# Designing a nanobody against a Pseudomonas PAAR domain-containing protein

This site on a PAAR domain-containing protein from Pseudomonas spreads aromatic and aliphatic side chains across a helix, strands and loops. The chemical problem is to cover those greasy surfaces without stranding the polar groups among them. All structures and outcomes here are computed, and none has been tested experimentally.

Target sequence: MEINTTLTERYTNEESAEFLSAQPPIAIYRLATQGSQTRNGGVIQQATTKMEITLSGGQIVRVAQVGDEVQYPDGSTAQIVTGSGQETGDMALVGSRLSNGDEIIDTPQGTVYFVHYEGIPMAEDFLPPVEG

Starting nanobody: QVQLVESGGGLVQAGGSLRLSCAASGFFVSLHPMAWYRQAPGKEREWVAAIDPYSGSTKYADSVKGRFTISRDNAKNTVYLQMNSLKPEDTAVYYCYVRRIEPYWGQGTQVTVSA

Computed backbone of the complex, before any changes:
């Protein structure tokens, strides 16, 4: 969706122009929570942050973070190893990688997310590449 | 749903101080650019202060530098505007703003600075 805003036309100083240069979103990364699912069938059973999100049906789930475990039907586990970066609490995201090479691909909530804005770089440790 | 609720406005004498609050719901304030804007009668809405997502770096319009401070409290999911050394020229409706994918505006809170 094109951002149809006239904000640049309403600002009269140079500092507001820098703020406006971050208009178009490049990408969206939804926060992973208890109940988030991985490509290979894992699920986050217990999320260890204090941050809670209320789902549309009223259920409350917690935001997960790097170091939280993903559990598989065969009883095995893996740890979340990439996230939003340390300054933001290393939150787990759709796109976070796991210690076994798996990846979080879905989450039960759709309203809380990180946005990569054009002109505003994400943290250097945001979803860093992993080998493997 | 996204909501922004401003409070803390009022009538104050020149030289005084006010603290505006913007309580947010539906998103975390640390994840998105947030700002305060103001609109005086007969004038266009103008940017006052902004706080970047993540790092929390702040920026200010020249007219308020040194007098106003934007801040956030992530635990309360609230953004503040501390306004010191207020002048009659600061009289305006003050709006909280967030940019996620599309912009969202609060309903505004009136600040009136008397001579």
């Amino acid at each position: 969706m094109e951002i149809n805003t006239t904000l640049t036309e309403r600002y009269t100083n140079e500092e507001s122009a820098e703020f406006l240069s971050a208009q178009p979103p490049i990408a969206i990364y939804r926060l992973a929570t208890q109940g988030s699912q991985t490509r290979n069938g894992g699920v986050i059973q217990q999320a260890t942050t204090k941050m809670e999100i209320t789902l549309s049906g009223g259920q409350i789930v917690r935001v997960a973070q790097v170091g939280d475990e993903v559990q598989y039907p065969d009883g095995s586990t893996a740890q979340i190893v990439t996230g939003s970066g340390q300054e933001t609490g290393d939150m787990a995201l759709v796109g976070s990688r796991l210690s076994n090479g798996d990846e979080i691909i879905d989450t039960p909530q759709g309203t809380v997310y990180f946005v990569h804005y054009e002109g505003i770089p994400m943290a250097e440790d945001f979803l860093p590449p992993v080998e493997g | 749903q996204v909501q922004l609720v401003e409070s803390g406005g009022g009538l104050v004498q020149a030289g005084g101080s006010l603290r505006l609050s913007c309580a947010a719901s539906g998103f975390f304030v640390s994840l998105h650019p947030m700002a305060w804007y103001r609109q005086a009668p007969g004038k266009e809405r103008e940017w006052v202060a902004a706080i970047d997502p993540y790092s929390g770096s702040t920026k200010y319009a020249d007219s308020v530098k040194g007098r106003f401070t934007i801040s956030r409290d992530n635990a309360k999911n609230t953004v503040y505007l501390q306004m010191n050394s207020l002048k009659p020229e600061d009289t305006a409706v003050y709006y909280c703003y967030v940019r996620r994918i599309e912009p969202y505006w609060g309903q505004g809170t009136q600040v009136t600075v008397s001579a």

Numbering is sequential along each chain, with no antibody scheme applied. Every mutation is in the binder, and each step is compared with the reference, the best design up to that point.

## Step 1: F28→Y + I101→F

In CDR1, F28 lies against target L31, M51, I53, V63 and V112, while I101 in CDR3 touches target I28 and Y113. The change is predicted to hurt binding.

Y28 keeps only target M51 and V112, and F101 trades target Y113 for P25. A hydroxyl may suit this greasy patch poorly, though either mutation could be responsible.

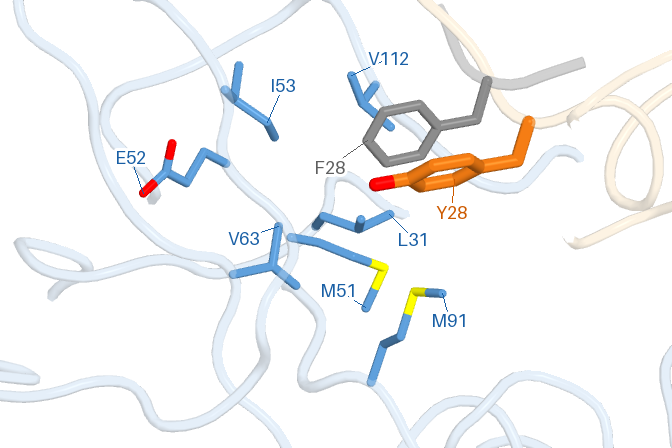
F28→Y near target L31, M51 and V112, with the old side chain gray, the new one orange and target residues blue. Dashes in these pictures mark polar contacts in a single prediction; some don't hold up in repeat predictions, and the text doesn't count them.

## Step 2: H32→L + P33→G

H32 hydrogen-bonds to target Y117 and the Y113 backbone, and its CDR1 neighbor P33 rests on target F19 and Y117. Here, predicted binding goes down sharply.

No reliable pose emerges, so there are no new contacts to read. Losing a polar ring while loosening the backbone may unsettle the loop.

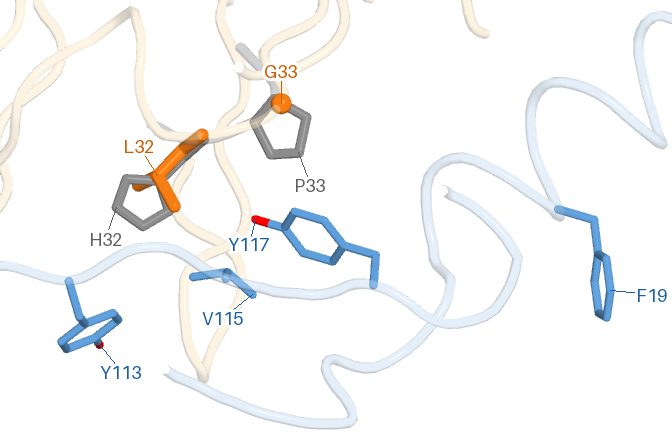
H32→L + P33→G with target F19, Y113, V115 and Y117.

## Step 3: Y97→V

Y97 in CDR3 packs against F19 of the target helix. For Y97→V, predicted binding to the target is higher, and this design becomes the reference.

Valine still reaches target F19, but the pose shifts and framework Y37 gains hydrogen bonds to target S16. The smaller side chain probably lets the framework settle against the helix.

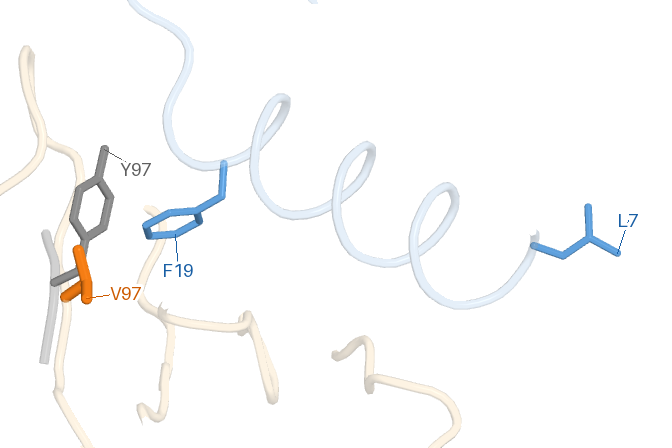
Y97→V with target L7 and F19.

## Step 4: R100→T + I101→N

R100 in CDR3 hydrogen-bonds to target T111, Y113 and Y117, and I101 now sits on target P25 and I28. The complex bearing both mutations is predicted to be far looser than the reference.

The binder has no dependable placement. Threonine lacks arginine's reach and asparagine is a poor partner for nonpolar surface, so both are plausible causes.

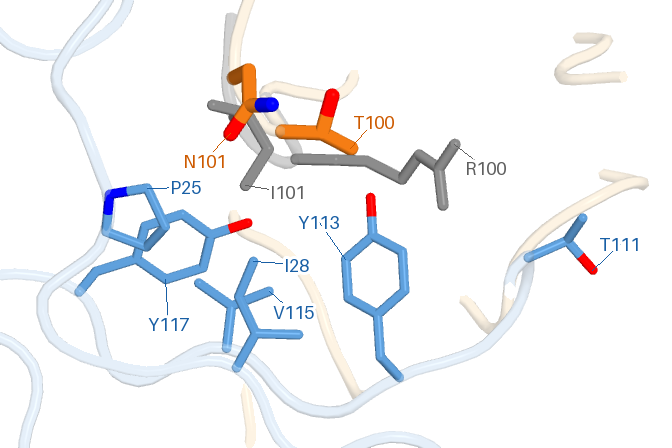
R100→T + I101→N with target P25, I28, T111, Y113 and Y117.

## Step 5: L31→N + V97→L

Binder L31, in CDR1, touches target F114, and V97 touches target F19. The change is predicted to help binding, and both mutations carry forward.

N31 keeps target F114 and adds a hydrogen bond to the target Y113 backbone, while L97 extends to target L20. An amide suits an exposed strand edge and leucine a greasy helix face, so either may contribute.

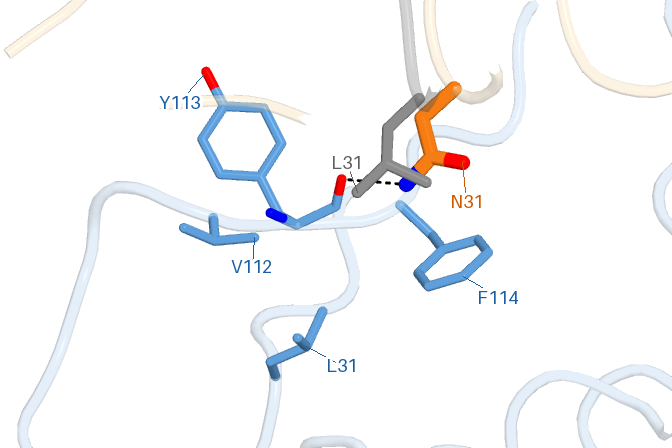
Binder L31→N with target L31, V112, Y113 and F114.

## Step 6: H32→F + A50→L

H32 packs on target Y113 and hydrogen-bonds to Y117, while A50 in CDR2 meets target F19. With this pair, computed binding goes down steeply.

No trustworthy pose is found. Phenylalanine cannot make histidine's hydrogen bond, and leucine may crowd target F19.

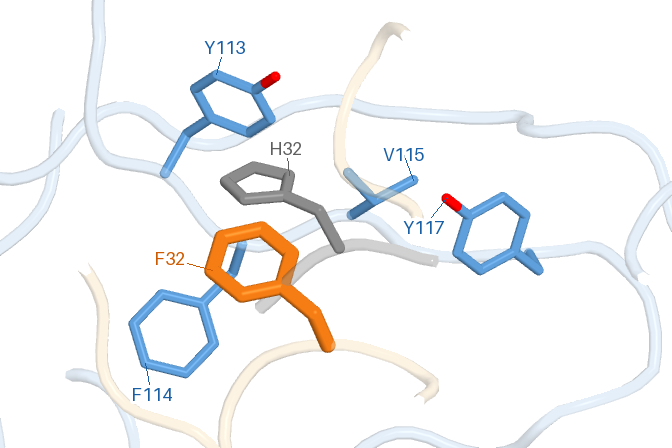
H32→F with target Y113, F114, V115 and Y117.

## Step 7: P33→W + D52→E

P33 contacts target F19 and Y117, whereas D52 in CDR2 has no lasting partner. For this pair, modelled binding is higher, and both mutations join the reference.

W33 meets the same rings, and the longer E52 takes over target I120 from binder P53. Binder Y37 also gains target F19, and R99 bonds to the target L20 backbone. The broad indole plausibly fills the space between the rings better, but its share is not isolated.

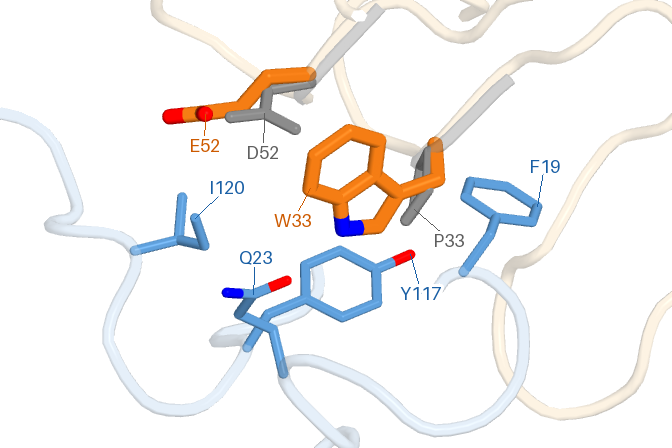
P33→W + D52→E with target F19, Q23, Y117 and I120.

## Step 8: N31→L + S55→T

N31 bonds to the target Y113 backbone and touches F114, while S55 in CDR2 makes no persistent contact. The resulting complex is expected to be looser than the reference.

Binder L31 keeps target F114 but cannot supply the bond, which passes to binder H32. T55 remains unengaged, making the lost amide the likelier cause.

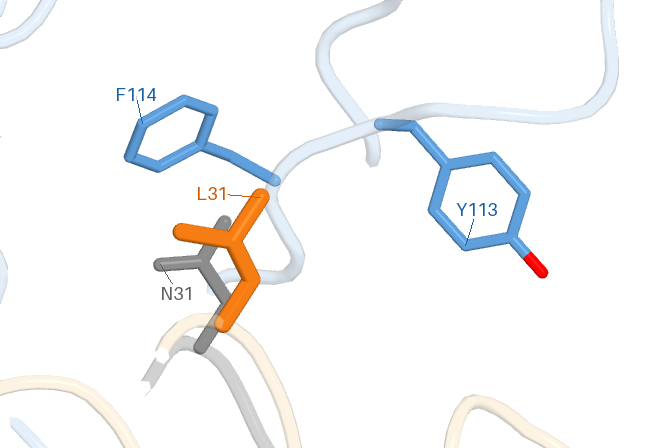
N31→L with target Y113 and F114.

## Step 9: N31→L + W33→P

N31 holds the target strand at Y113 and F114, and W33 spans target F19 and Y117. Restoring both starting residues is predicted to hurt binding badly.

The amide's bond goes again, and P33 reaches only target Y117. Binder Y37 and W47 also lose target F19. The larger drop than in step 8 suggests that tryptophan helps organize the packing around that ring.

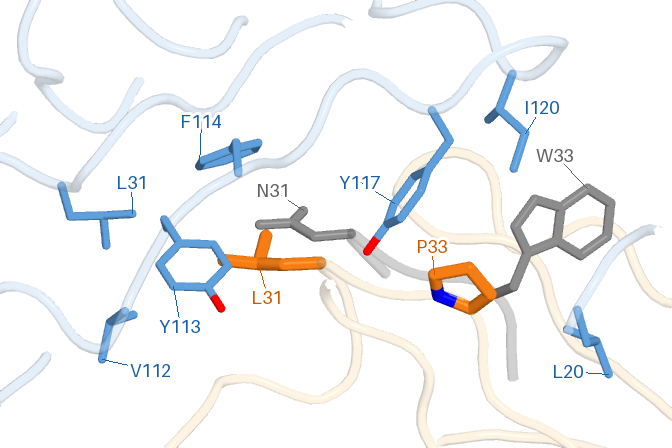
N31→L + W33→P with target L20, Y113, F114 and Y117.

## Step 10: F28→I + H32→V

F28 now covers target L31, M51, M91 and V112, and H32 engages target Y113 and Y117. With these mutations, predicted binding goes down.

I28 loses target L31, and V32 only grazes target V115 and Y117. Binder N31 and R100 also give up backbone hydrogen bonds. Both replacements may be too short for their sites.

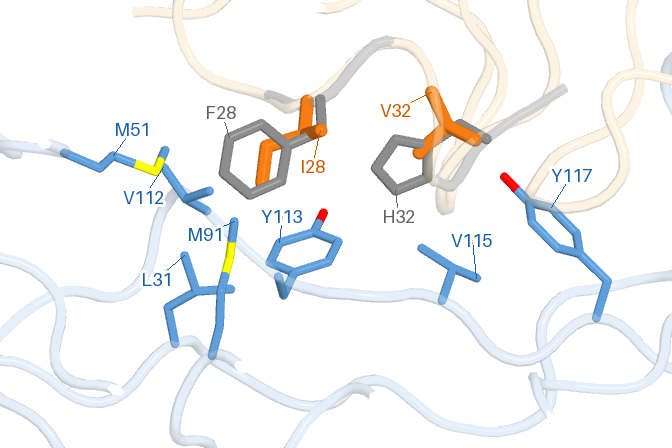
F28→I + H32→V with target L31, M51, M91, V112, Y113 and Y117.

## Step 11: Y54→R + R100→Y

Y54 in CDR2 lies on target F114 and M122 and bonds to the V115 backbone. R100 links target T111, Y113 and Y117. For this pair, computed binding is much lower.

R54 moves toward target P121, M122 and A123, while Y100 touches target Y113 without any of arginine's hydrogen bonds. Both positions lose polar links to the target strand region, which may explain the drop.

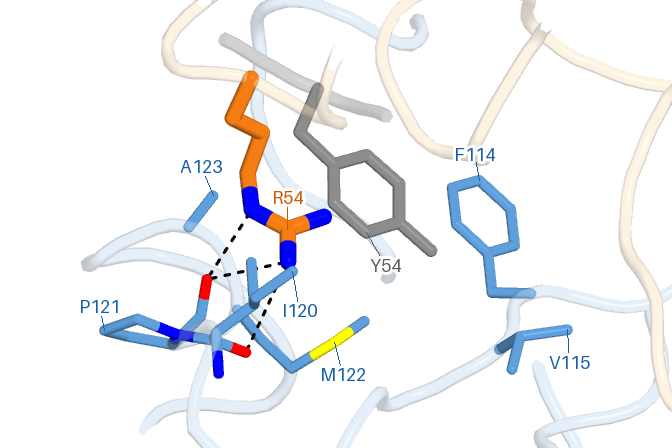
Y54→R with target F114, V115, P121, M122 and A123.

## Step 12: H32→F + R100→K

H32 and R100 both pack against target Y113 and bond to Y117, and R100 also bonds to target T111 and Y113. The mutated complex is predicted to be much looser than the reference.

F32 makes only nonpolar contact with target Y113 and V115. K100 keeps the charge and the target T111 bond but loses the others. The lost hydrogen bonds are a likely cause, though lysine cannot be judged alone.

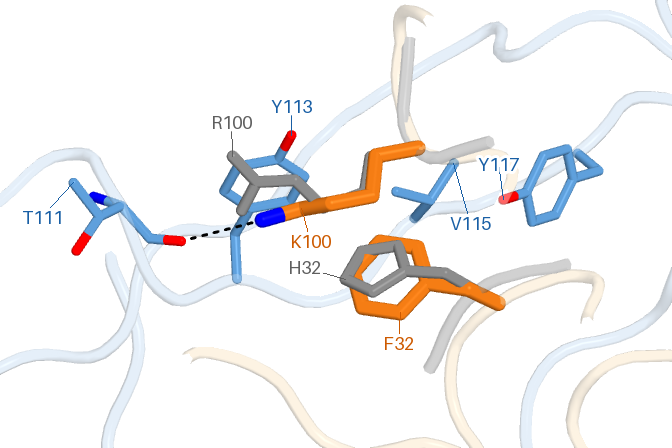
H32→F + R100→K with target T111, Y113, V115 and Y117.

## Step 13: G26→D + Y54→M

G26 in CDR1 just brushes target T111 and V112, and Y54 engages target F114, V115 and M122. The change is predicted to be about neutral for binding, so the reference stays.

D26 settles against target T111 and V112, and M54 against target I120, M122 and A123. Binder N31 switches its bond to the target V115 backbone, perhaps compensating for the missing tyrosine.

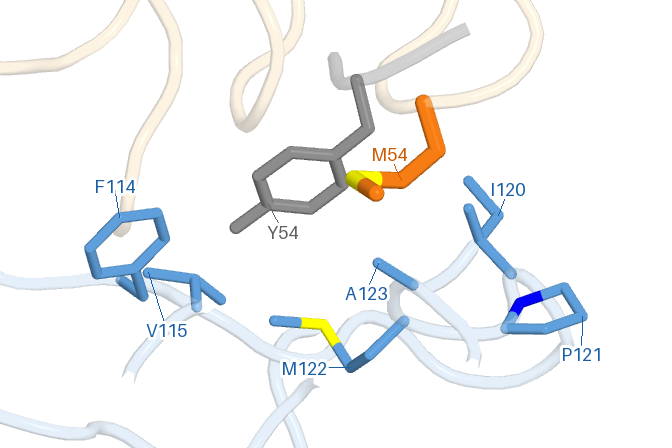
Y54→M with target F114, V115, I120, M122 and A123.

## Step 14: G26→R

G26 has only that faint contact with target T111 and V112. With arginine here, predicted binding roughly stays put, and glycine is retained.

R26 bonds to the target T54 backbone without evident benefit. This position probably sits at the rim, where water competes for such bonds.

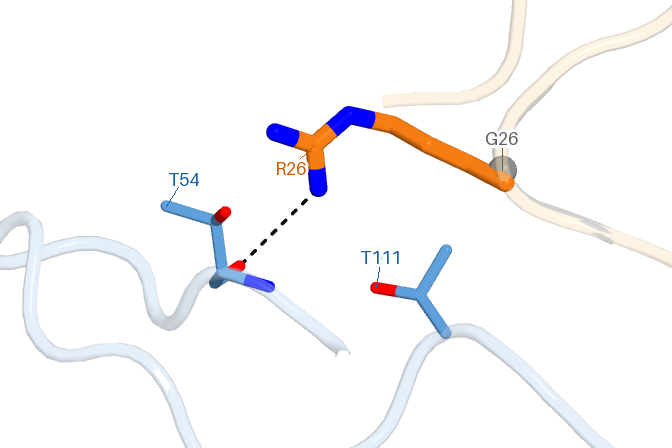
G26→R with target T54 and T111.

## Step 15: R99→L + R100→Y

R99 in CDR3 bonds to the target backbone at F19, L20, A22 and Q23, and its own backbone bonds to target Y117. R100 ties together target T111, Y113 and Y117. For this pair, modelled binding is far lower.

L99 keeps only target Y117, and Y100 retains the target T111 bond and Y113 packing. Arginine can cap the exposed carbonyls at a helix end and leucine cannot, although Y100 may share the blame.

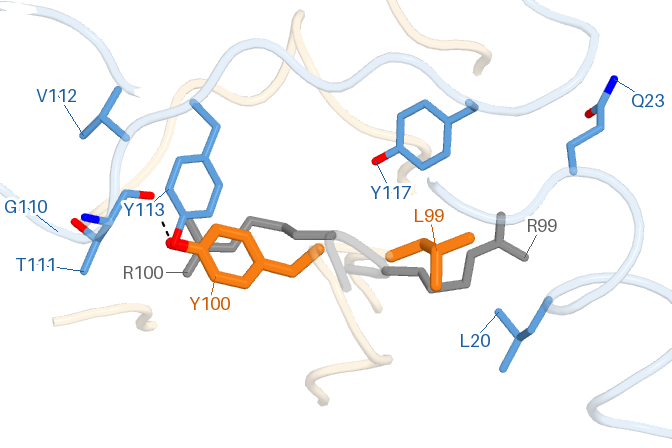
R99→L + R100→Y with target L20, Q23, T111, Y113 and Y117.

## Step 16: H32→Y

H32 rests against target Y113 and hydrogen-bonds to Y117. The complex bearing H32→Y is expected to be far looser than the reference.

Y32 packs on target Y113 and V115 and bonds to the Y113 backbone, but the Y117 bond disappears. Binder N31 loses its bond, and F28 loses target L31 and V112. This lone mutation suggests that histidine's compact shape and polar ring both matter, which fits the leucine, phenylalanine and valine variants.

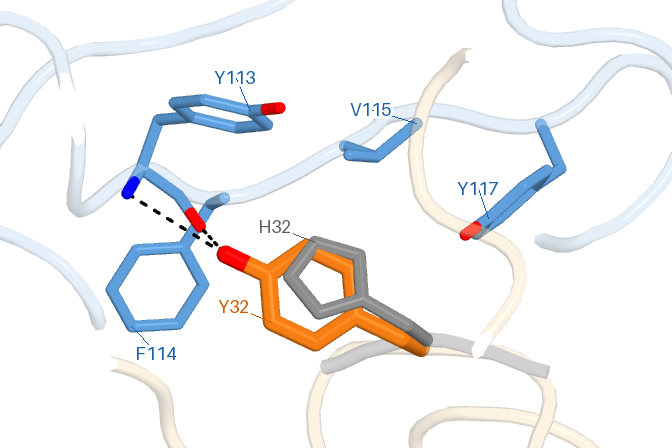
H32→Y with target Y113, F114, V115 and Y117.

## Step 17: N31→M + Y54→I

N31 and Y54 both touch target F114 and bond to the target backbone, at Y113 and V115 respectively. The change is predicted to hurt binding severely.

M31 spreads over target L31, M91 and F114, while I54 has no stable contact. Extra nonpolar packing apparently cannot replace the lost backbone bonds.

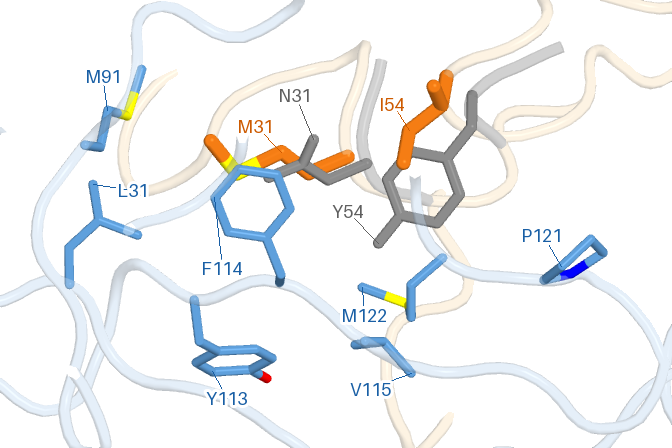
N31→M + Y54→I with target L31, M91, Y113, F114, V115 and M122.

## What the target wants

The best design comes from step 7 and carries L31→N, P33→W, D52→E and Y97→L. It is predicted to bind far better than the start, with a confidently modelled interface.

Final nanobody: QVQLVESGGGLVQAGGSLRLSCAASGFFVSNHWMAWYRQAPGKEREWVAAIEPYSGSTKYADSVKGRFTISRDNAKNTVYLQMNSLKPEDTAVYYCLVRRIEPYWGQGTQVTVSA

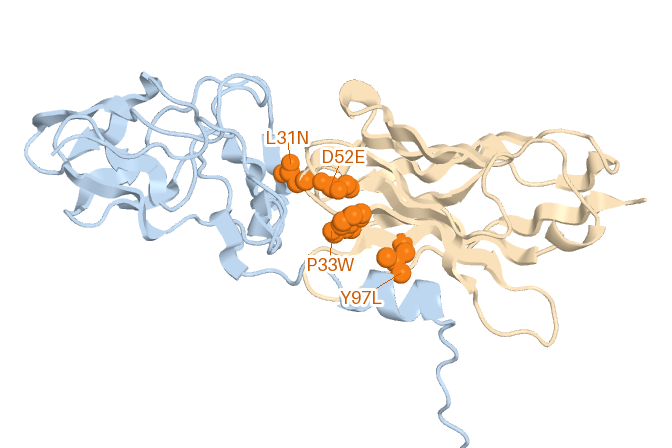
The whole final complex, with the target pale blue, the binder pale orange and side chains that differ from the start as orange spheres.

Along the target strand from Y113 to Y117, the predictions favor hydrogen-bonding side chains: N31, R100 and, most clearly, H32. At the end of the target helix they favor R99. Around target F19 they favor W33 and an aliphatic residue at binder position 97, supported by Y37, W47 and a small A50. Binder F28 and I101 cover the flanking greasy patches, and E52 reaches target I120.

Binder position 26 appears to tolerate either charge, and position 54 accepts methionine, at least alongside D26. The predictions argue against replacing H32, returning tyrosine to position 97, or trading the polar groups at binder positions 31, 99 and 100 for hydrophobic bulk, though the evidence for those three comes from paired mutations.